Designing a minibinder against a Streptomyces DUF7683 domain-containing protein

Target sequence, possibly a single domain of the protein: MFVIASYRKEADSPDGEVDVSEVGAEFFAEILGMRVEALIDVYPLNESQARSVSARTGMTFDFSTHEYFLEALAD

Starting binder, 77 residues: SPVDRNAPKFKEALIMLRGFAKRRVEKYGGIEAALKDPEFREAVEGMLEKLKAIYGFTDEEVEAVKERMIEVLREEQ

In silico complex, binder last:
């Protein structure tokens, strides 16, 4: 399962979570520069990676107010 | 002093550890139940060792990140 959690820059808890599991593990492995089987943790997303996610999903990102983390969850 | 909880690396590590722990905590029904399980505690310590290496934390900083993560999850319940 893959979720993108959004955090306001001063907050320790997220103000949004988007399930992006339908995108597939191979996409996230590629943009993070990782092997698929290594995707088992939480990873910060930079602006370039976020642009790739936005192109695939239509999700919007605003790095002036928020930070974003990919949560790669093994079931 | 030796732990700056406002440093960007502290917040990043906290968020990474919280996300890692939160999904496991849901399986236990809450943070207090999760903390009683040695398997959960070992998983958290393993993640903390990774974060220590990534960000160059001291042992004091690692402990502060763990303590803050627990506080955050308690507040969220």
């Amino acid at each position: 399962m893959f979720v993108i959690a959004s955090y306001r820059k001063e907050a320790d808890s997220p103000d949004g979570e988007v399930d992006v599991s339908e995108v597939g593990a191979e996409f996230f492995a590629e943009i993070l520069g990782m092997r698929v089987e290594a995707l088992i943790d939480v990873y910060p997303l930079n602006e370039s990676q976020a642009r790739s996610v936005s192109a695939r999903t239509g999700m919007t990102f605003d790095f002036s107010t928020h930070e974003y983390f990919l949560e790669a969850l093994a079931d | 002093s030796p732990v700056d909880r406002n440093a960007p690396k502290f917040k990043e590590a906290l968020i990474m550890l919280r996300g890692f722990a939160k999904r496991r905590v849901e399986k236990y029904g809450g943070i207090e139940a999760a903390l009683k399980d040695p398997e959960f505690r070992e998983a958290v310590e393993g993640m903390l060792e990774k974060l220590k290496a990534i960000y160059g934390f001291t042992d004091e900083e690692v402990e502060a990140v763990k303590e803050r993560m627990i506080e955050v999850l308690r507040e969220e319940q």

The site spans target strands and loops, where Tyr7, Val42, Pro44, Phe69 and Leu73 offer packing surface among the acidic Asp12, Glu17, Asp41, Glu67 and Glu71. The binder's helix 1 makes most of the contacts, while helix 3 meets target Asp41 and helix 4 meets target Asp12 and Ser13.

Nothing here is measured; all structures and outcomes are computed predictions. Each trial modifies the baseline, meaning the best design so far, and is compared with it. Replacements are always in the binder.

1. Lys11Glu/Phe20His/Arg68Tyr ranks far worse. In the baseline, binder Lys11 on helix 1 hydrogen bonds to the backbone of target Arg8, Lys9 and Ala11 and pairs with target Glu67. Binder Arg68 on helix 4 pairs with target Asp12, and binder Phe20 on helix 1 grazes target Asp41 and Val42. The variant cannot be placed reliably. Losing positive charge against an acidic site is a plausible cause, though no replacement is isolated.

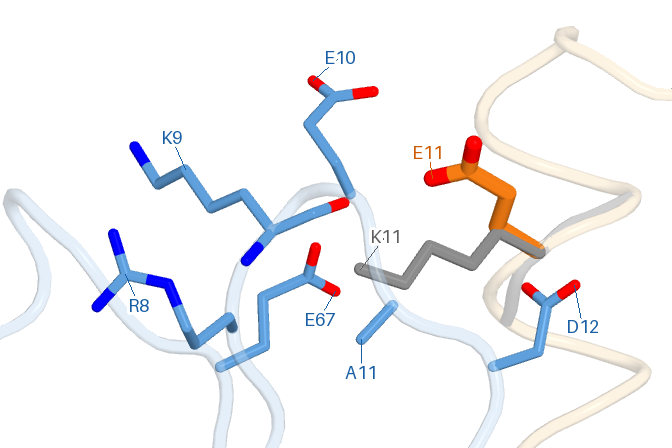
Lys11Glu laid onto the earlier pose, with the old side chain gray, the new one orange, and target Arg8 through Asp12 and Glu67 blue. Dashes in these pictures mark polar contacts in a single prediction; a bond that most other predictions lack is treated as absent in the text.

2. Val65Leu comes out far ahead in the prediction and becomes the baseline. Neither side chain at this helix 4 position keeps a contact with the target. Elsewhere, binder Lys11 trades its backbone hydrogen bonds for one to the backbone of target Glu10 and a salt bridge with target Asp12, while binder Arg18 gains a salt bridge with target Glu17. Leucine may adjust the binder's own packing, an indirect effect that the contacts cannot establish.

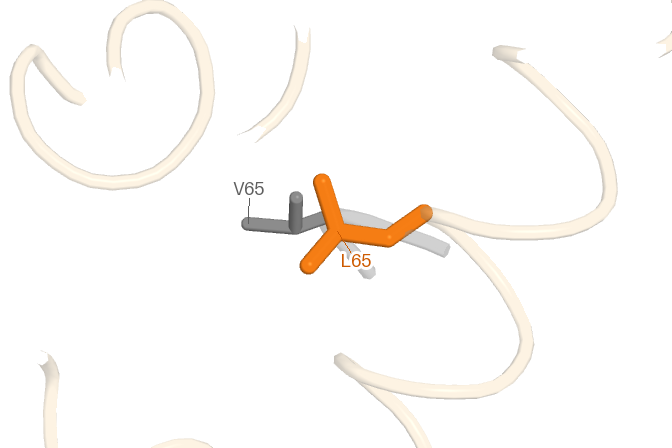
Val65Leu, with no target residue near enough to draw.

3. With Phe20Leu/Arg24Leu/Lys50Arg, predicted binding is greatly reduced. Binder Arg24 on helix 1 normally hydrogen bonds to the backbone of target Ile40 and rests against target Leu73. Binder Lys50 on helix 3 pairs with target Asp41, which binder Phe20 also brushes. No dependable pose remains. A leucine side chain cannot supply that hydrogen bond, but any of the three changes could be responsible.

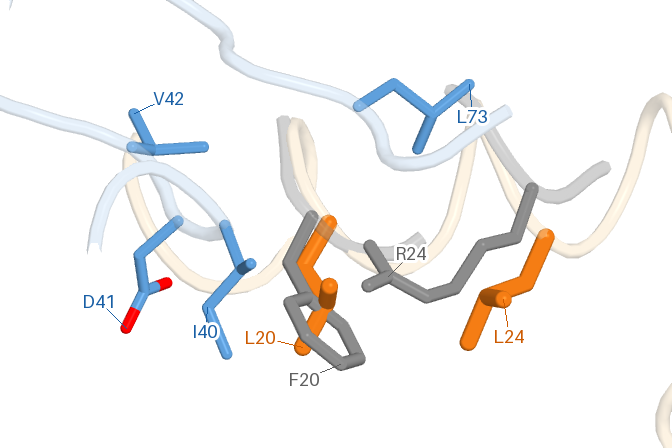
Phe20Leu and Arg24Leu beside target Ile40, Asp41, Val42 and Leu73.

4. Arg18Val is predicted to bind much worse. This helix 1 arginine lies against target Pro14 and forms salt bridges with target Glu17 and Glu71. Valine holds no lasting contact, the binder shifts, and its Leu14 leaves target Asp12. The position appears to need reach and positive charge.

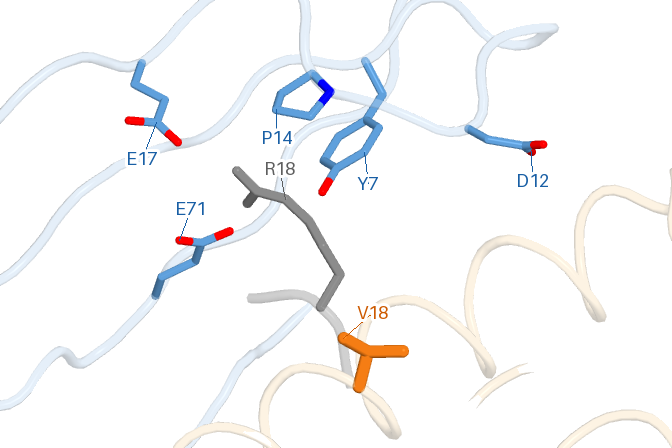
Arg18Val with target Tyr7, Asp12, Pro14, Glu17 and Glu71.

5. Lys11Asn falls far behind in the prediction. The lysine engages the target's Glu10 backbone and Asp12 side chain, whereas the variant has no convincing placement. Asparagine is neutral and probably too short to hold this loop in the same way.

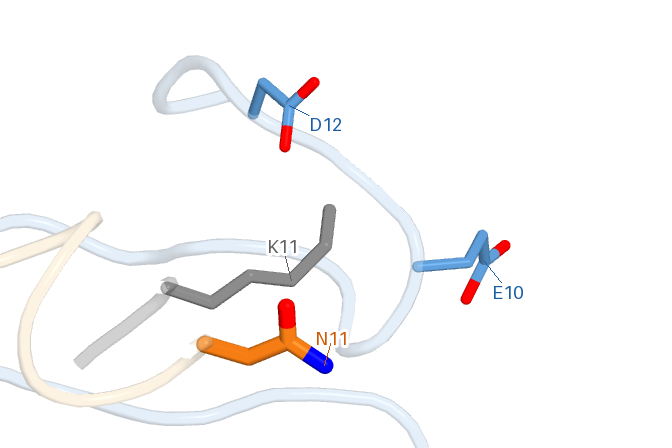
Lys11Asn near target Glu10 and Asp12.

6. Lys11Asp/Phe20Trp/Arg68Glu is far inferior by the score. Both binder residues that pair with target Asp12 become acidic, and a larger ring goes where binder Phe20 skims target Ile40, Asp41 and Val42. Repulsion and crowding are both possible, but the pose is too uncertain to tell.

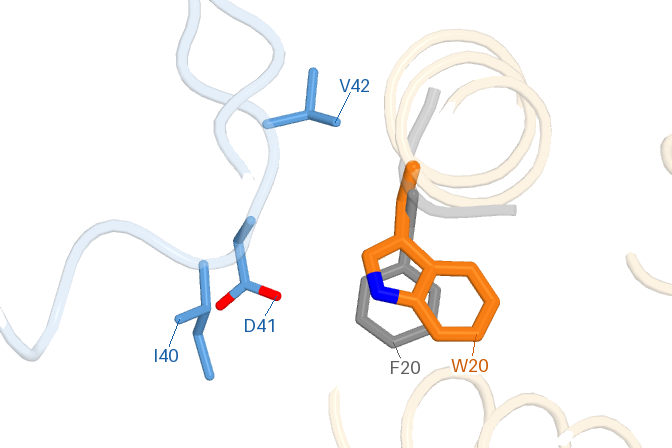
Phe20Trp laid onto the earlier pose, with target Ile40, Asp41 and Val42.

7. Val72Tyr ranks much worse. Valine on helix 4 sits against target Asp12, while tyrosine finds no stable partner. The binder moves, its Leu14 and Lys11 lose target Asp12, and its Lys11 returns to the backbone bonds of the starting design. The ring is probably too bulky here.

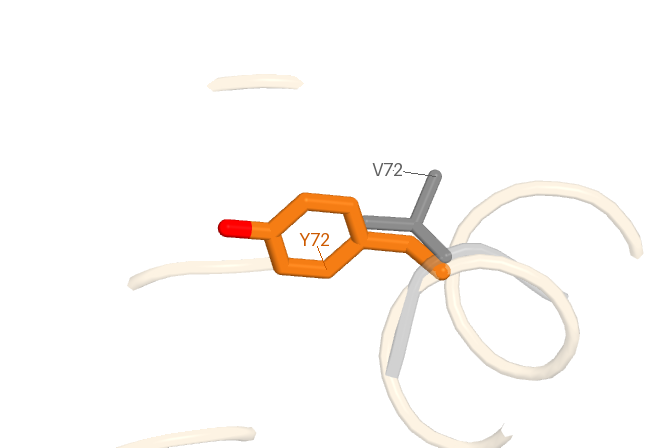
Val72Tyr with the old binder laid onto the new pose and no target residue close enough to draw.

8. Ile15Leu sharply reduces predicted binding. The helix 1 isoleucine nestles against target Tyr7 and Phe69, and with leucine the model settles on no clear arrangement. Since the two are alike in size and hydrophobicity, side chain shape seems to matter.

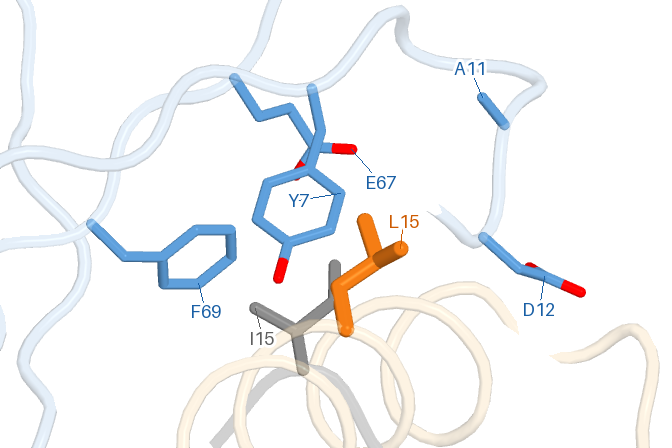
Ile15Leu with target Tyr7, Ala11, Asp12, Glu67 and Phe69.

9. Lys22Arg comes out far behind in the prediction. This helix 1 lysine only grazes target Glu17, yet the variant lacks a reliable pose despite keeping the charge. The contacts do not explain so large an effect.

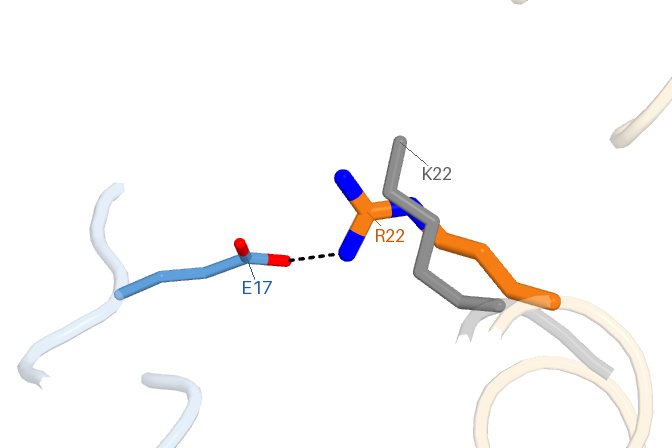
Lys22Arg next to target Glu17.

10. Met47Asn improves predicted binding and is carried forward. On helix 3, methionine hardly reaches target Asp41, whereas asparagine hydrogen bonds to it. An amide plausibly suits that carboxylate better than a nonpolar chain. Binder Met16 also gains packing against target Val42 and Phe69, and binder Phe20 against target Asp41. Binder Lys11 loses its bonds to target Glu10 and Asp12, so those appear dispensable in this setting.

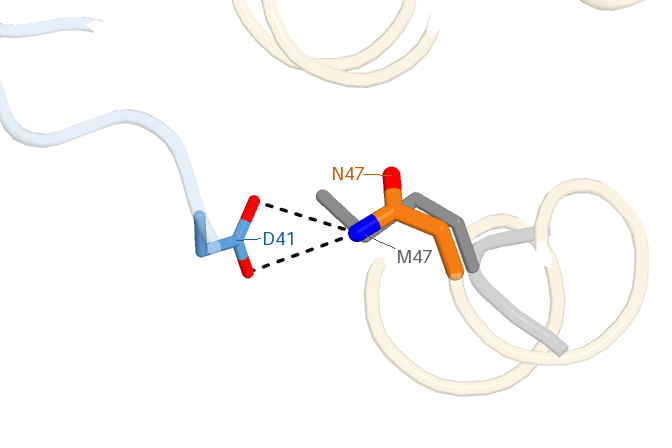
Met47Asn beside target Asp41.

11. Asn47His ranks far worse. Histidine still hydrogen bonds to target Asp41, but binder Met16 loses target Phe69 and binder Phe20 loses its packing against target Asp41, while binder Lys11 regains its loop contacts. The hydrogen bond alone seems insufficient, and the smaller asparagine may let helix 1 seat more closely.

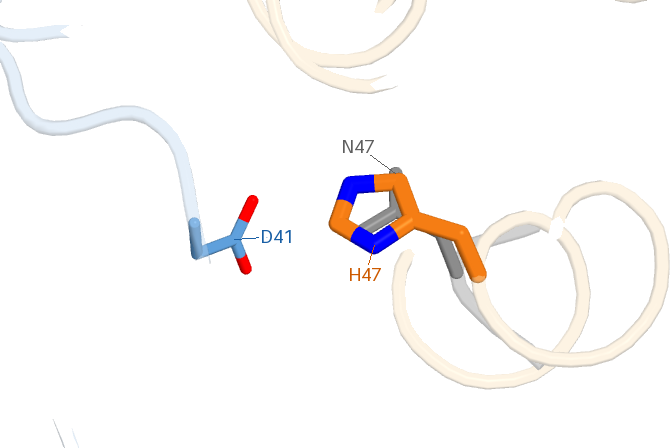
Asn47His beside target Asp41.

12. Predicted binding is much reduced by Arg23Gln. The helix 1 arginine lies across target Val3, Glu71 and Leu73 and pairs with target Glu17 and Glu71. Glutamine keeps only target Leu73. The binder repositions, and its Arg18 loses target Pro14 and Glu17, suggesting that the long cationic side chain anchors this stretch of helix.

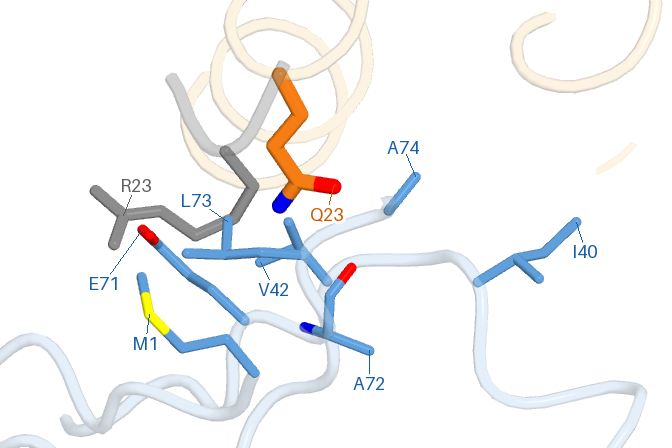
Arg23Gln among target residues including Ile40, Val42, Glu71 and Leu73.

13. Ile15Arg/Lys52Arg/Val72Ile is superior by the score and becomes the baseline. Binder Arg15 keeps the packing against target Tyr7 and Phe69, adding a salt bridge with target Glu67 and hydrogen bonds to the backbone of target Arg8, Lys9 and Ala11, the original partners of binder Lys11. Binder Glu12 gains contact with target Pro44 and Phe69. Position 52 on helix 3 has no steady partner before or after, and binder Ile72 meets target Asp12 as valine does. The contacts point to Arg15, but its contribution is not isolated.

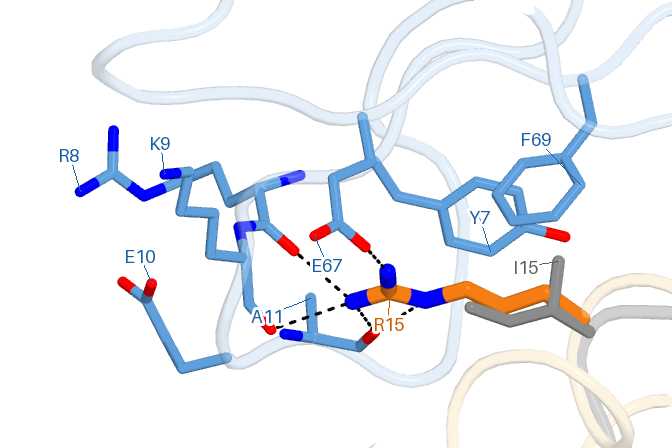
Ile15Arg with target Tyr7 through Ala11, Glu67 and Phe69.

14. Lys11Asp/Gly19Lys/Phe20Tyr is predicted to bind far worse. All three sit on helix 1. In the baseline, binder Lys11 only brushes target Lys9 and Glu10, binder Gly19 just reaches target Val42 and Glu71, and binder Phe20 rests on target Asp41. The variant has no trustworthy pose. Lysine may not fit where glycine faces the target, although the other replacements could also contribute.

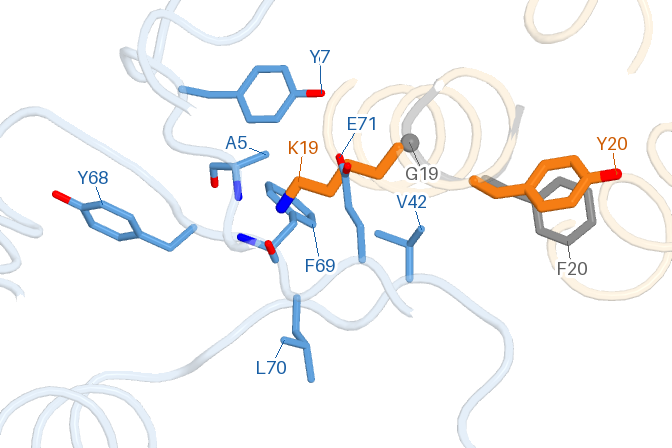
Gly19Lys and Phe20Tyr laid onto the earlier pose, with target residues including Tyr7, Val42, Phe69 and Glu71.

15. Glu12Trp leaves predicted binding essentially unchanged and is not kept. Both side chains at this helix 1 position lie against target Pro44 and Phe69. Tryptophan adds target Glu67, while binder Glu76 loses its hydrogen bond to target Ser13. The larger surface brings no evident net benefit.

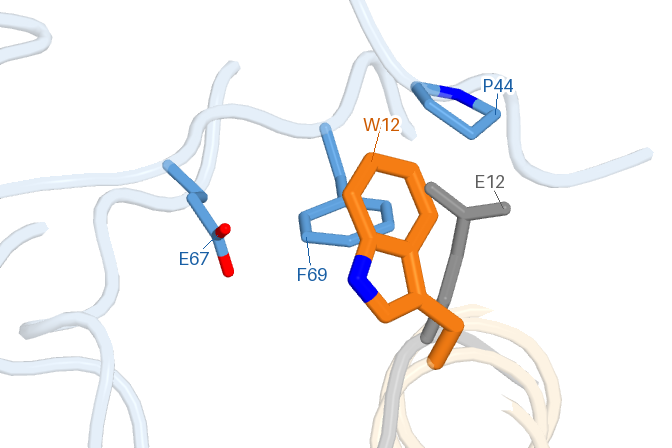
Glu12Trp with target Pro44, Glu67 and Phe69.

16. Ala7Ser/Ile31Leu/Ile72Val ranks about the same, so the baseline stays. Binder positions 7, in a loop, and 31, on helix 2, have no lasting target contact in either design. The restored valine touches target Ser13 as well as Asp12, suggesting little preference between valine and isoleucine.

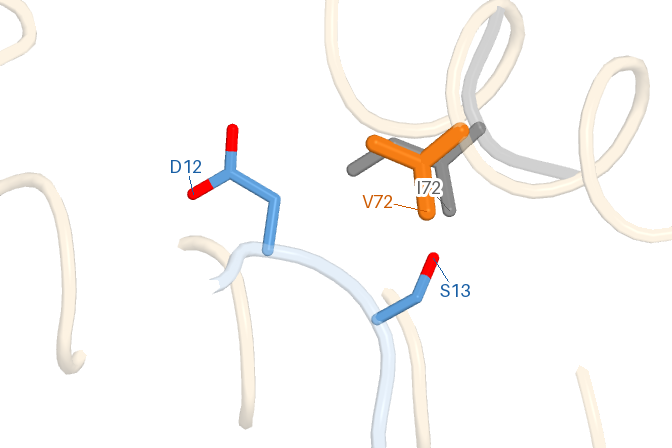
Ile72Val near target Asp12 and Ser13.

17. Ile72Thr comes out roughly level in the prediction and is not adopted. Isoleucine's packing against target Asp12 gives way to slight contact with target Asp12 and Ser13, and binder Glu76 loses its hydrogen bond to the latter. A compact, branched side chain seems adequate even when polar.

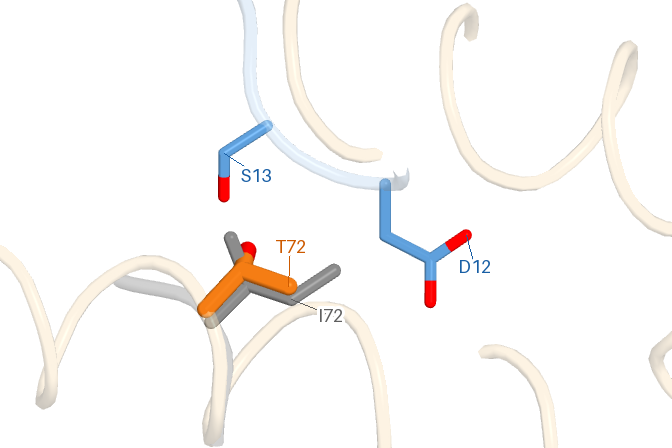
Ile72Thr near target Asp12 and Ser13.

The best design is that of trial 13, carrying Ile15Arg/Met47Asn/Lys52Arg/Val65Leu/Val72Ile. It ranks far better than the start, and its interface is predicted with confidence.

Final sequence: SPVDRNAPKFKEALRMLRGFAKRRVEKYGGIEAALKDPEFREAVEGNLEKLRAIYGFTDEEVEALKERMIEILREEQ

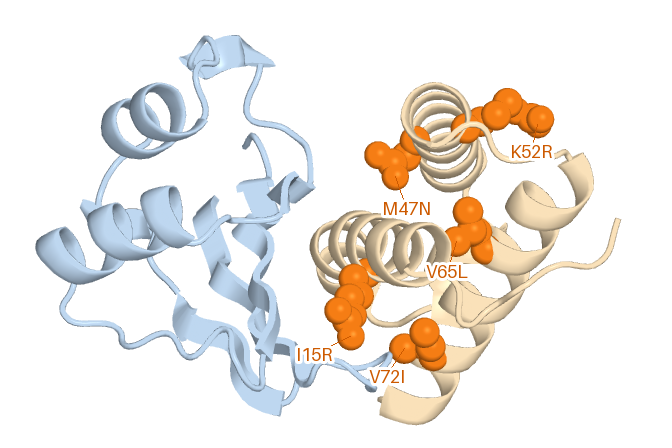
The final complex, with the target pale blue, the binder pale orange and side chains that differ from the start as orange spheres.

Against this target, the predictions favor a helix 1 with long, positively charged side chains that both pack and pair with acids. Binder Arg18 and Arg23, facing target Glu17 and Glu71, have the most direct support. Binder Arg15 combines aromatic packing, backbone hydrogen bonds and a salt bridge, though it arrives with other changes. Around these, binder Met16 covers target Val42, Pro44 and Phe69, and binder Lys50 and Arg68 pair with target Asp41 and Asp12, respectively. The predictions also favor a small amide at binder position 47, leucine at 65 despite its lack of target contact, and a compact side chain at 72. Position 12 accepts either glutamate or tryptophan.

In the binder, the predictions disfavor short or neutral substitutes for Arg18 and Arg23, asparagine at 11, leucine at 15, arginine at 22, histidine at 47 and tyrosine at 72. Binder Gly19, Phe20, Arg24, Lys50 and Arg68 change only in combinations that rank far worse, so keeping them is prudent, although their individual importance is unresolved.